The target is a cyclic nucleotide-binding domain-containing protein from Actinomycetes.

Target sequence: MAEILDSLDPQDAKRVLAAGTRLTLPQGWSPIGEGTPADKAYLILEGEVSVRRHGEEVARLGAGNVVGESAIVNHTLRSASVVSLTPLKVVHFTSEQLERLADDVPAFGEALRSAAAERIEG

Starting binder: DDELEEELKAIAESLEELVELLEELKEDDPDDEELDDYLFMAKDMLSQLKYKIERGRPSEEQLRRAATQYSKAKSFRDRYQ

A model of the two together, with the target as the first chain:
Amino acid sequence: MAEILDSLDPQDAKRVLAAGTRLTLPQGWSPIGEGTPADKAYLILEGEVSVRRHGEEVARLGAGNVVGESAIVNHTLRSASVVSLTPLKVVHFTSEQLERLADDVPAFGEALRSAAAERIEG
Amino acid sequence: DDELEEELKAIAESLEELVELLEELKEDDPDDEELDDYLFMAKDMLSQLKYKIERGRPSEEQLRRAATQYSKAKSFRDRYQ
Repeated sequence: MAEILDSLDPQDAKRVLAAGTRLTLPQGWSPIGEGTPADKAYLILEGEVSVRRHGEEVARLGAGNVVGESAIVNHTLRSASVVSLTPLKVVHFTSEQLERLADDVPAFGEALRSAAAERIEG
Repeated sequence: DDELEEELKAIAESLEELVELLEELKEDDPDDEELDDYLFMAKDMLSQLKYKIERGRPSEEQLRRAATQYSKAKSFRDRYQ
């Protein structure tokens, strides 16, 4: 999986980190549920998540990755659930914030679309 | 199926009450970042749950996950009681 923060220069990374809301989520939390609307995304700063479809783990993602972006980019319902495997530190973005950020920081928008395409092919 | 939906609705109602209590706690302790995080999570969980009840097809996995998440949020709130 592409690590979006690593693909950005420091100024762009700083803008991305500032545009959302930092949260700490406990282990075993499910911030994204399969079959729900694409209203948010999370950038993982620390920790690891399990991406699950129909009750089966299909991927694990750690720091530097965004989850929930695919449904926003593709304008679809969630194809998977995301469950925290560890305590997480994240940045939360509403879909509106993510769209504005993708416009304001074009490198981030490109990274999001690349990550979304990679997961579809995956 | 009807039993799963009724159980999810009960969790949603309890979660609505928990959100109100967390909002009251936030007014009393506005600098508590952990409280901010749990209030955010509880509201988000409620939104997902309402969608599944009204538009989705609930499953035992969804119920188990909702119960677990509610229990975590309630345990957090209980630390303030």

Every structure and effect here comes from computer predictions, with nothing measured.

## Met41Phe

Our template, the best design at any given moment, is initially the starting binder. We begin with Met41Phe in its second helix, where methionine rests against the target's Leu25, Pro26 and Trp29. The predicted consequence is preserved binding, so the template stays. Phenylalanine touches only Trp29, and perhaps that aromatic contact offsets what it gives up.

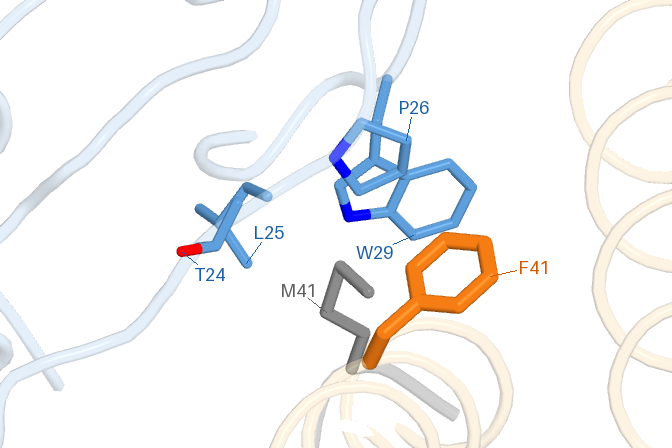
Met41Phe beside target Leu25, Pro26 and Trp29, with the old side chain gray, the new one orange and target residues blue. These views use one predicted model apiece and draw its polar contacts as dashes; the text counts only contacts that most of the models share.

## Lys72Leu

In the third helix, Lys72 lies against the target's Gly28 and Trp29 and hydrogen-bonds to the Gln27 backbone. If we made Lys72Leu, binding would probably be about the same, so we keep lysine. Leucine retains only Trp29, while binder Phe40 picks up target Tyr42. The lysine's hydrogen bond appears dispensable.

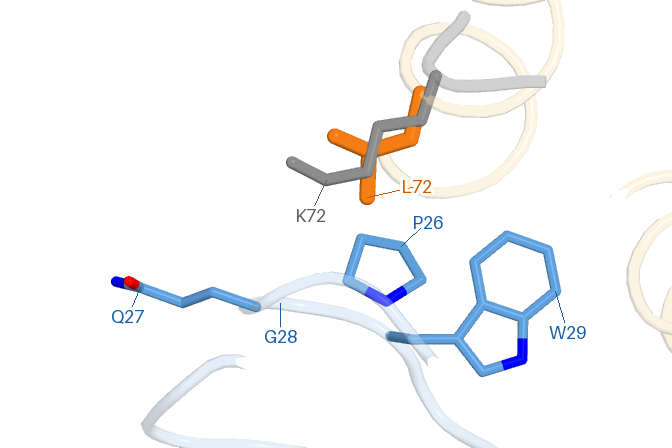
Lys72Leu with target Gln27, Gly28 and Trp29.

## Gln69Tyr

Now take Gln69Tyr, one turn earlier. Glutamine touches the target's Trp29 and Ser30 and hydrogen-bonds to the Ser30 backbone. Between mutant and template, the predicted advantage goes to the template. The mutant cannot be placed reliably on the target; a rigid ring may be too bulky so near this loop.

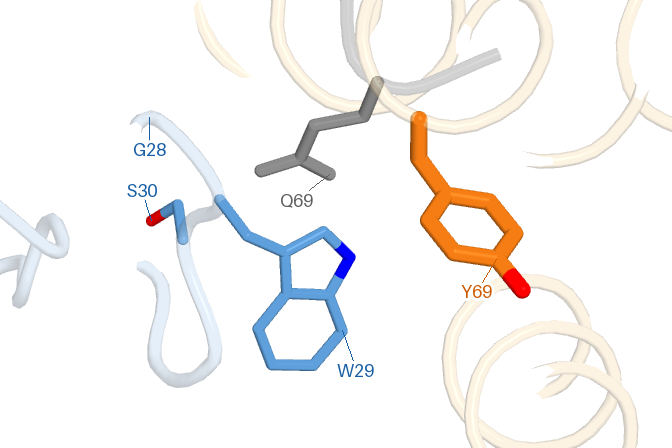
Gln69Tyr with target Gly28, Trp29 and Ser30.

## Gln69Lys

Gln69Lys replaces the same Ser30-bonded amide with a flexible, charged chain. The modelled consequence is weaker binding, and we leave it behind. No dependable arrangement of the complex emerges. Lysine can donate hydrogen bonds but cannot accept them, and its length and charge may suit this spot poorly.

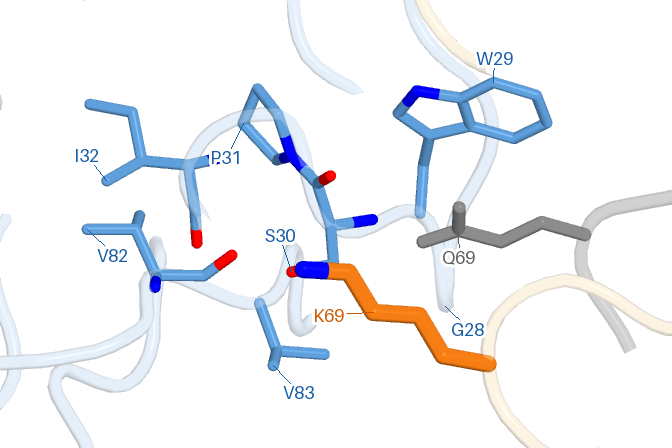
Gln69Lys, overlaid on the earlier design's pose, near target Trp29, Ser30 and Pro31.

## Asp44His and Lys72Glu

Here we combine Asp44His and Lys72Glu. Asp44, in the second helix, forms a salt bridge with target Lys40, though it also sits near the like-charged Asp39; Lys72 contacts the Gln27 to Trp29 stretch. If both mutations were made, binding would probably be compromised, so neither is kept. The mutant's placement is uncertain. Losing the salt bridge is a plausible cause, but we cannot separate it from the charge reversal at 72.

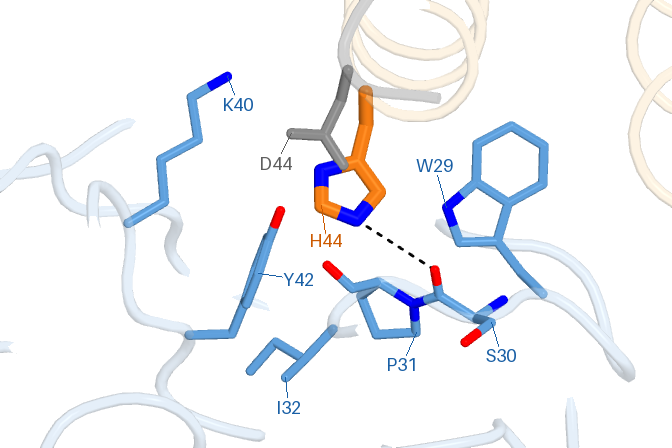
Asp44His with target Pro31, Lys40 and Tyr42.

## Lys72Arg

Lys72Arg keeps the positive charge on the side chain that meets target Gln27, Gly28 and Trp29. Against the template, the prediction is a tie, and lysine stays. Arginine holds the Gln27 backbone bond but leans on Pro26 instead of Gly28 and Trp29. Binder Gln48 and Gln69 switch backbone partners too, so contacts seem to be traded without net gain.

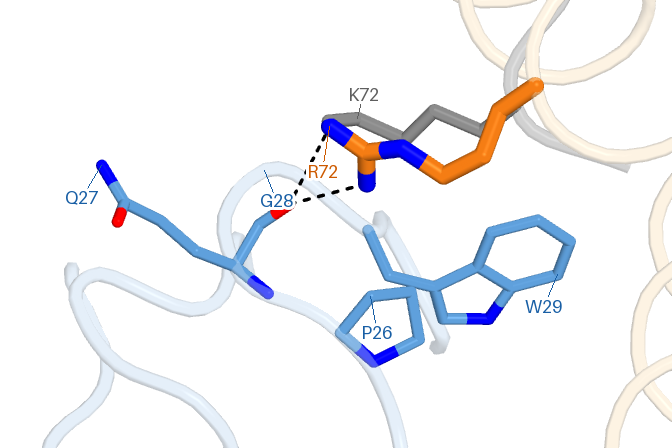
Lys72Arg with target Pro26, Gln27 and Trp29.

## Lys72Ile

Lys72Ile puts a branched hydrocarbon where lysine bonds to target Gln27 and touches Gly28 and Trp29. The computed consequence is stronger binding, and this mutant becomes our template. Isoleucine gives up the hydrogen bond and nestles against both Pro26 and Trp29. Leucine and arginine each packed against just one of those rings, so covering both may be what counts.

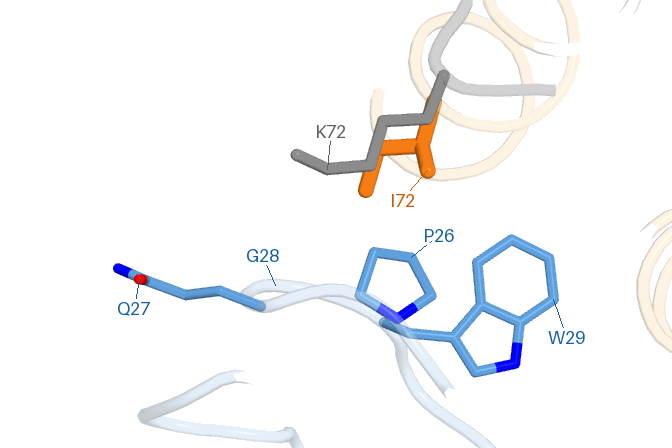
Lys72Ile with target Pro26, Gln27 and Trp29.

## Phe40Val

Back in the second helix, Phe40 lies against Leu23 and His92 on the target's strands. If we made Phe40Val, binding would probably suffer, so phenylalanine stays. The prediction finds no convincing way to seat this mutant. Valine is hydrophobic, but presumably too short to span the two residues.

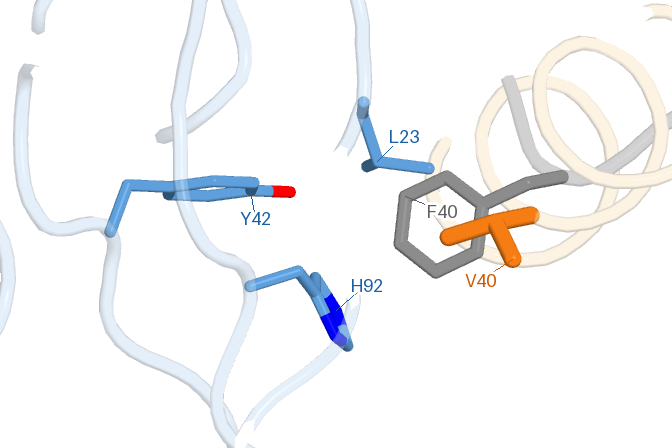
Phe40Val with target Leu23, Tyr42 and His92.

## Phe40His

Phe40His offers a smaller, polar ring to the same target pair, Leu23 and His92. In predicted binding, the template has the advantage and is retained. Yet histidine keeps both contacts and adds a hydrogen bond to target Tyr42. Taken with valine, this suggests the site wants both size and nonpolar character.

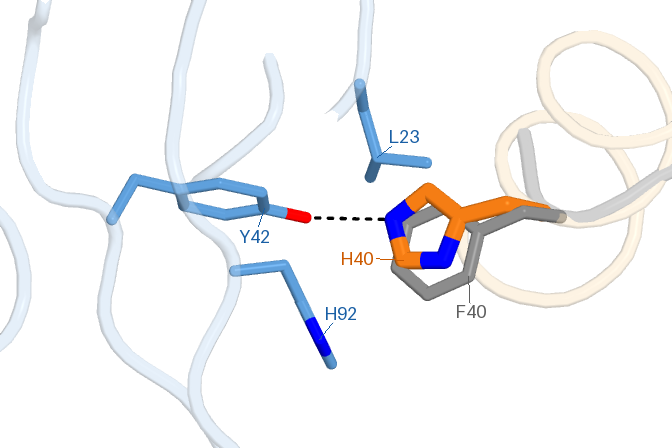
Phe40His with target Leu23, Tyr42 and His92.

## Gln69Asn

Gln69Asn shortens by one carbon the amide side chain that touches target Trp29 and bonds to the Ser30 backbone. The predicted consequence is much stronger binding, and we adopt it alongside Ile72.

Asparagine makes the same contacts as glutamine; the gains lie elsewhere. Binder Tyr38 reaches target Pro26, Gln62 bonds to the Glu34 backbone, and Arg65 meets Gly33. Perhaps the shorter side chain lets the helices settle more snugly, which would also fit the results with tyrosine and lysine.

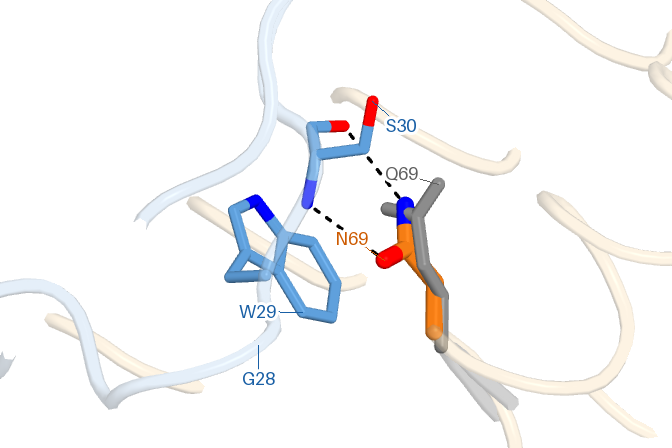
Gln69Asn with target Gly28, Trp29 and Ser30.

## Asn69Phe

With Asn69Phe, an aromatic ring replaces the small amide beside target Trp29 and Ser30. If it were made, binding would probably be severely compromised, so asparagine stays. Phenylalanine touches Trp29 but loses Ser30. Binder Glu61 gains a bond to target Ser81, while Tyr38 loses target Pro26 and Gln48 its bond to the Pro31 backbone. Bulk here seems to disturb the wider fit.

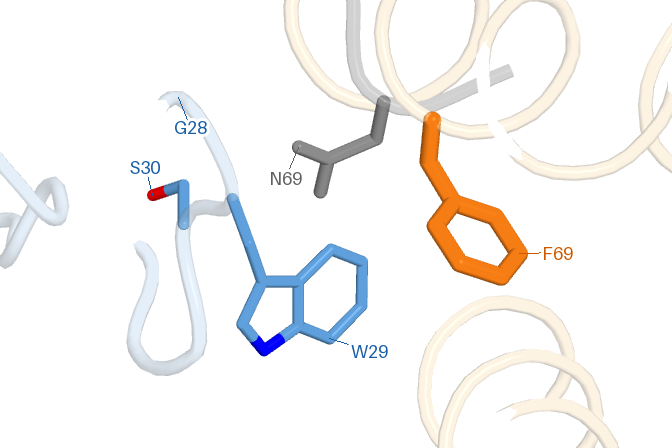
Asn69Phe with target Gly28, Trp29 and Ser30.

## Met41Leu

Met41Leu returns us to the methionine resting on target Leu25, Pro26 and Trp29. Mutant against template is a computed draw, so we keep methionine. Leucine preserves all three contacts. Binder Ala73 gains target Trp29, while Tyr38 and Lys52 lose their packing. As with phenylalanine, the patch appears to tolerate another sizeable nonpolar residue.

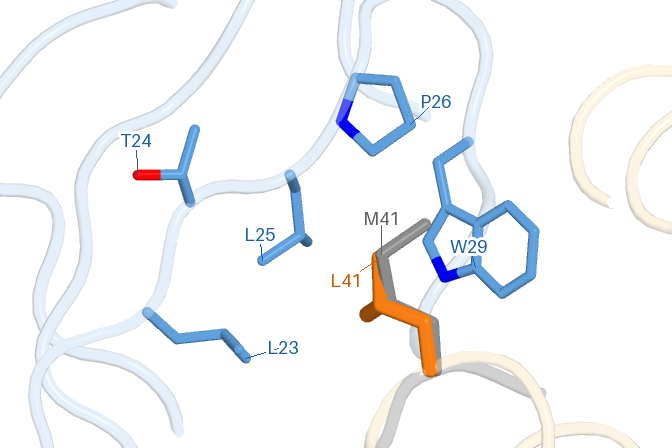
Met41Leu with target Leu25, Pro26 and Trp29.

## Asp44Arg

Asp44Arg reverses the charge that pairs with target Lys40 and lies near Asp39. The expected consequence is far weaker binding, and we discard it. No trustworthy bound position is found. Arginine might in principle complement Asp39, but losing the salt bridge and putting a long cation beside Lys40 probably matters more.

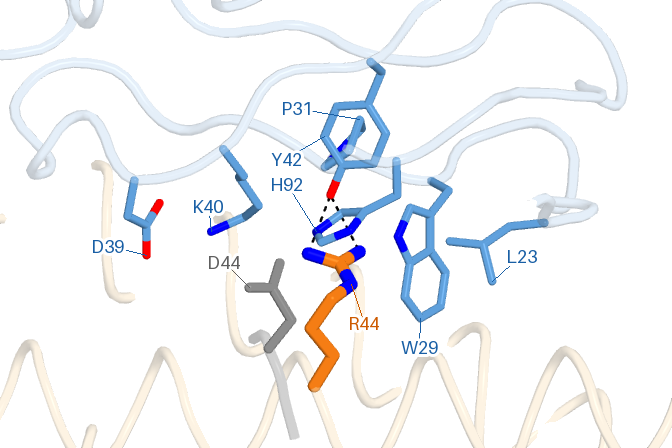
Asp44Arg with target Asp39, Lys40 and Tyr42.

## Met41Ile and Tyr51Gln

Next we pair Met41Ile with Tyr51Gln, both in the second helix. Methionine covers target Leu25, Pro26 and Trp29, and tyrosine lies against Pro37. If both were made, binding would probably be far poorer, so the template stands. The docking becomes unreliable. Isoleucine's branching near the backbone could fit badly, or the ring against Pro37 could be missed; this mutant cannot tell us which.

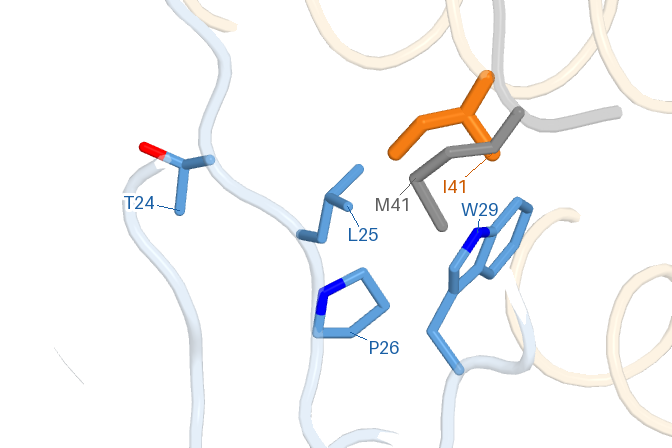
Met41Ile with target Leu25, Pro26 and Trp29.

## Glu61Trp and Arg65Phe

Glu61Trp and Arg65Phe put two aromatics on the third helix. Glu61 bonds to the target's Gly55 backbone and sits near the like-charged Glu34. Arg65 bonds to both the backbone and side chain of target Ser30 and touches Gly33. The predicted comparison heavily favors the template, which we keep. Tryptophan now meets target His54, and phenylalanine meets Ser81 and Val83. That packing apparently cannot replace the lost hydrogen bonds, though we cannot apportion the blame.

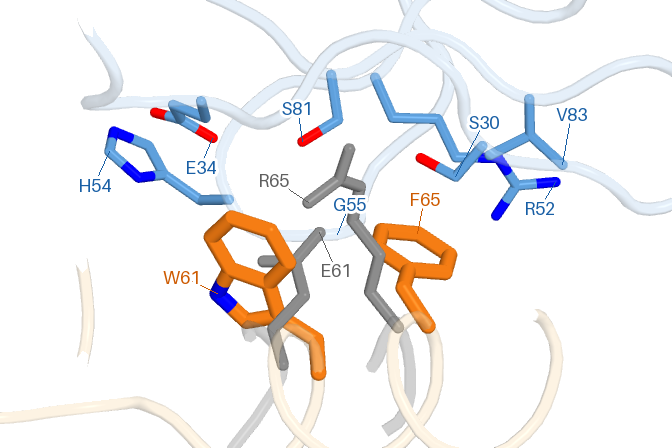
Glu61Trp and Arg65Phe with target Ser30, His54, Gly55, Ser81 and Val83.

## Ala42Thr and Lys52Leu

Now consider Ala42Thr with Lys52Leu, in the second helix. Ala42 has no lasting contact with the target, while Lys52 rests against its Thr36. The modelled consequence is stronger binding, and both mutations enter the template. Thr42 still makes no consistent contact, and Leu52 still touches Thr36. Leucine may suit the threonine's methyl group, but the contacts do not explain the gain, and neither mutation can be credited alone.

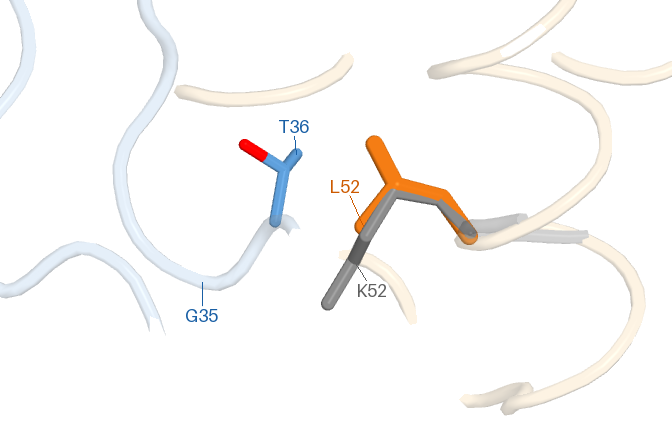
Lys52Leu with target Gly35 and Thr36.

## Arg65Thr

Arg65Thr shortens the side chain that hydrogen-bonds to target Ser30 and lies against Gly33. If it were made, binding would probably weaken, so arginine remains. Threonine only grazes Ser30, and binder Asn69 loses its packing there as well. Since phenylalanine also lacked these bonds, the position seems to need both reach and hydrogen-bond donors.

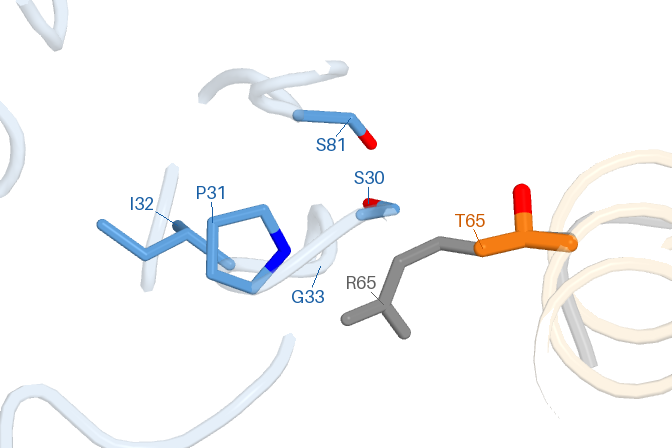
Arg65Thr with target Ser30, Gly33 and Ser81.

## Gln62Arg

Gln62Arg adds length and charge to the third-helix residue that bonds to the target's Glu34 backbone. Predicted binding favors the template by a wide margin, and we keep glutamine. The new arginine retains that bond and touches Gly33. However, binder Arg65 loses Gly33 and its bonds to Ser30, ending up near the target's positively charged Arg52. One arginine appears to displace the other.

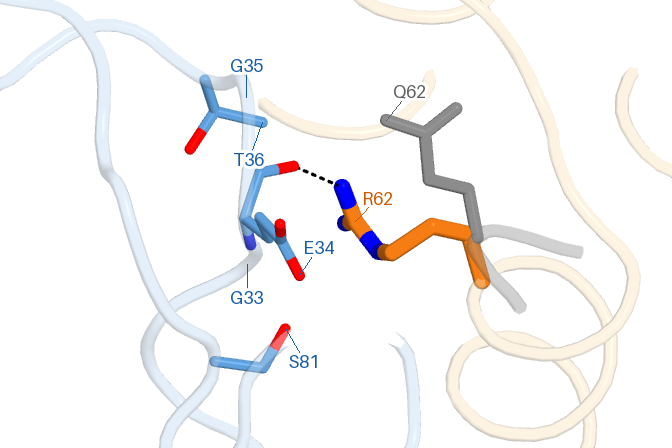
Gln62Arg with target Gly33, Glu34 and Gly35.

## What this target wants

Our best design carries Ala42Thr, Lys52Leu, Gln69Asn and Lys72Ile. Its interface is modelled with confidence, and it is predicted to bind far better than the starting binder.

Final binder: DDELEEELKAIAESLEELVELLEELKEDDPDDEELDDYLFMTKDMLSQLKYLIERGRPSEEQLRRAATNYSIAKSFRDRYQ

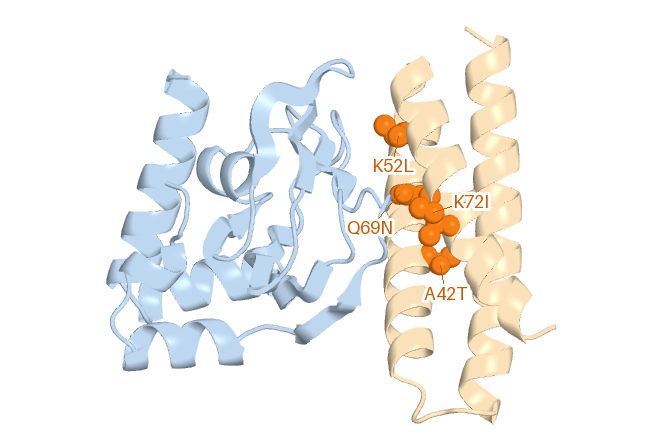
The final complex, with the target pale blue, the binder pale orange and the side chains that differ from the start as orange spheres.

The predictions favor nonpolar cover around the target's Pro26 and Trp29, supplied by binder Tyr38, Met41, Met45 and Ile72. Position 41 also accepts leucine or phenylalanine, while isoleucine does best of the residues tried at 72. Against target Leu23 and His92, they favor a large nonpolar ring at binder position 40, and opposite target Lys40, aspartate at 44.

Along the target loop from Ser30 to Glu34, they favor hydrogen bonds from side chains of suitable length: compact Asn69 and long Arg65 to Ser30, and Gln62 to the Glu34 backbone. Binder Gln48 bonds to the Pro31 backbone and Asp37 to that of Thr24, though neither was varied. Binder Tyr51 and Leu52 cover the target's Thr36 and Pro37, with their individual contributions unresolved.

The predictions argue against aromatics or lysine at binder position 69, a small or polar residue at 40, arginine at 44 or 62, and any change that costs Arg65 its hold on target Ser30.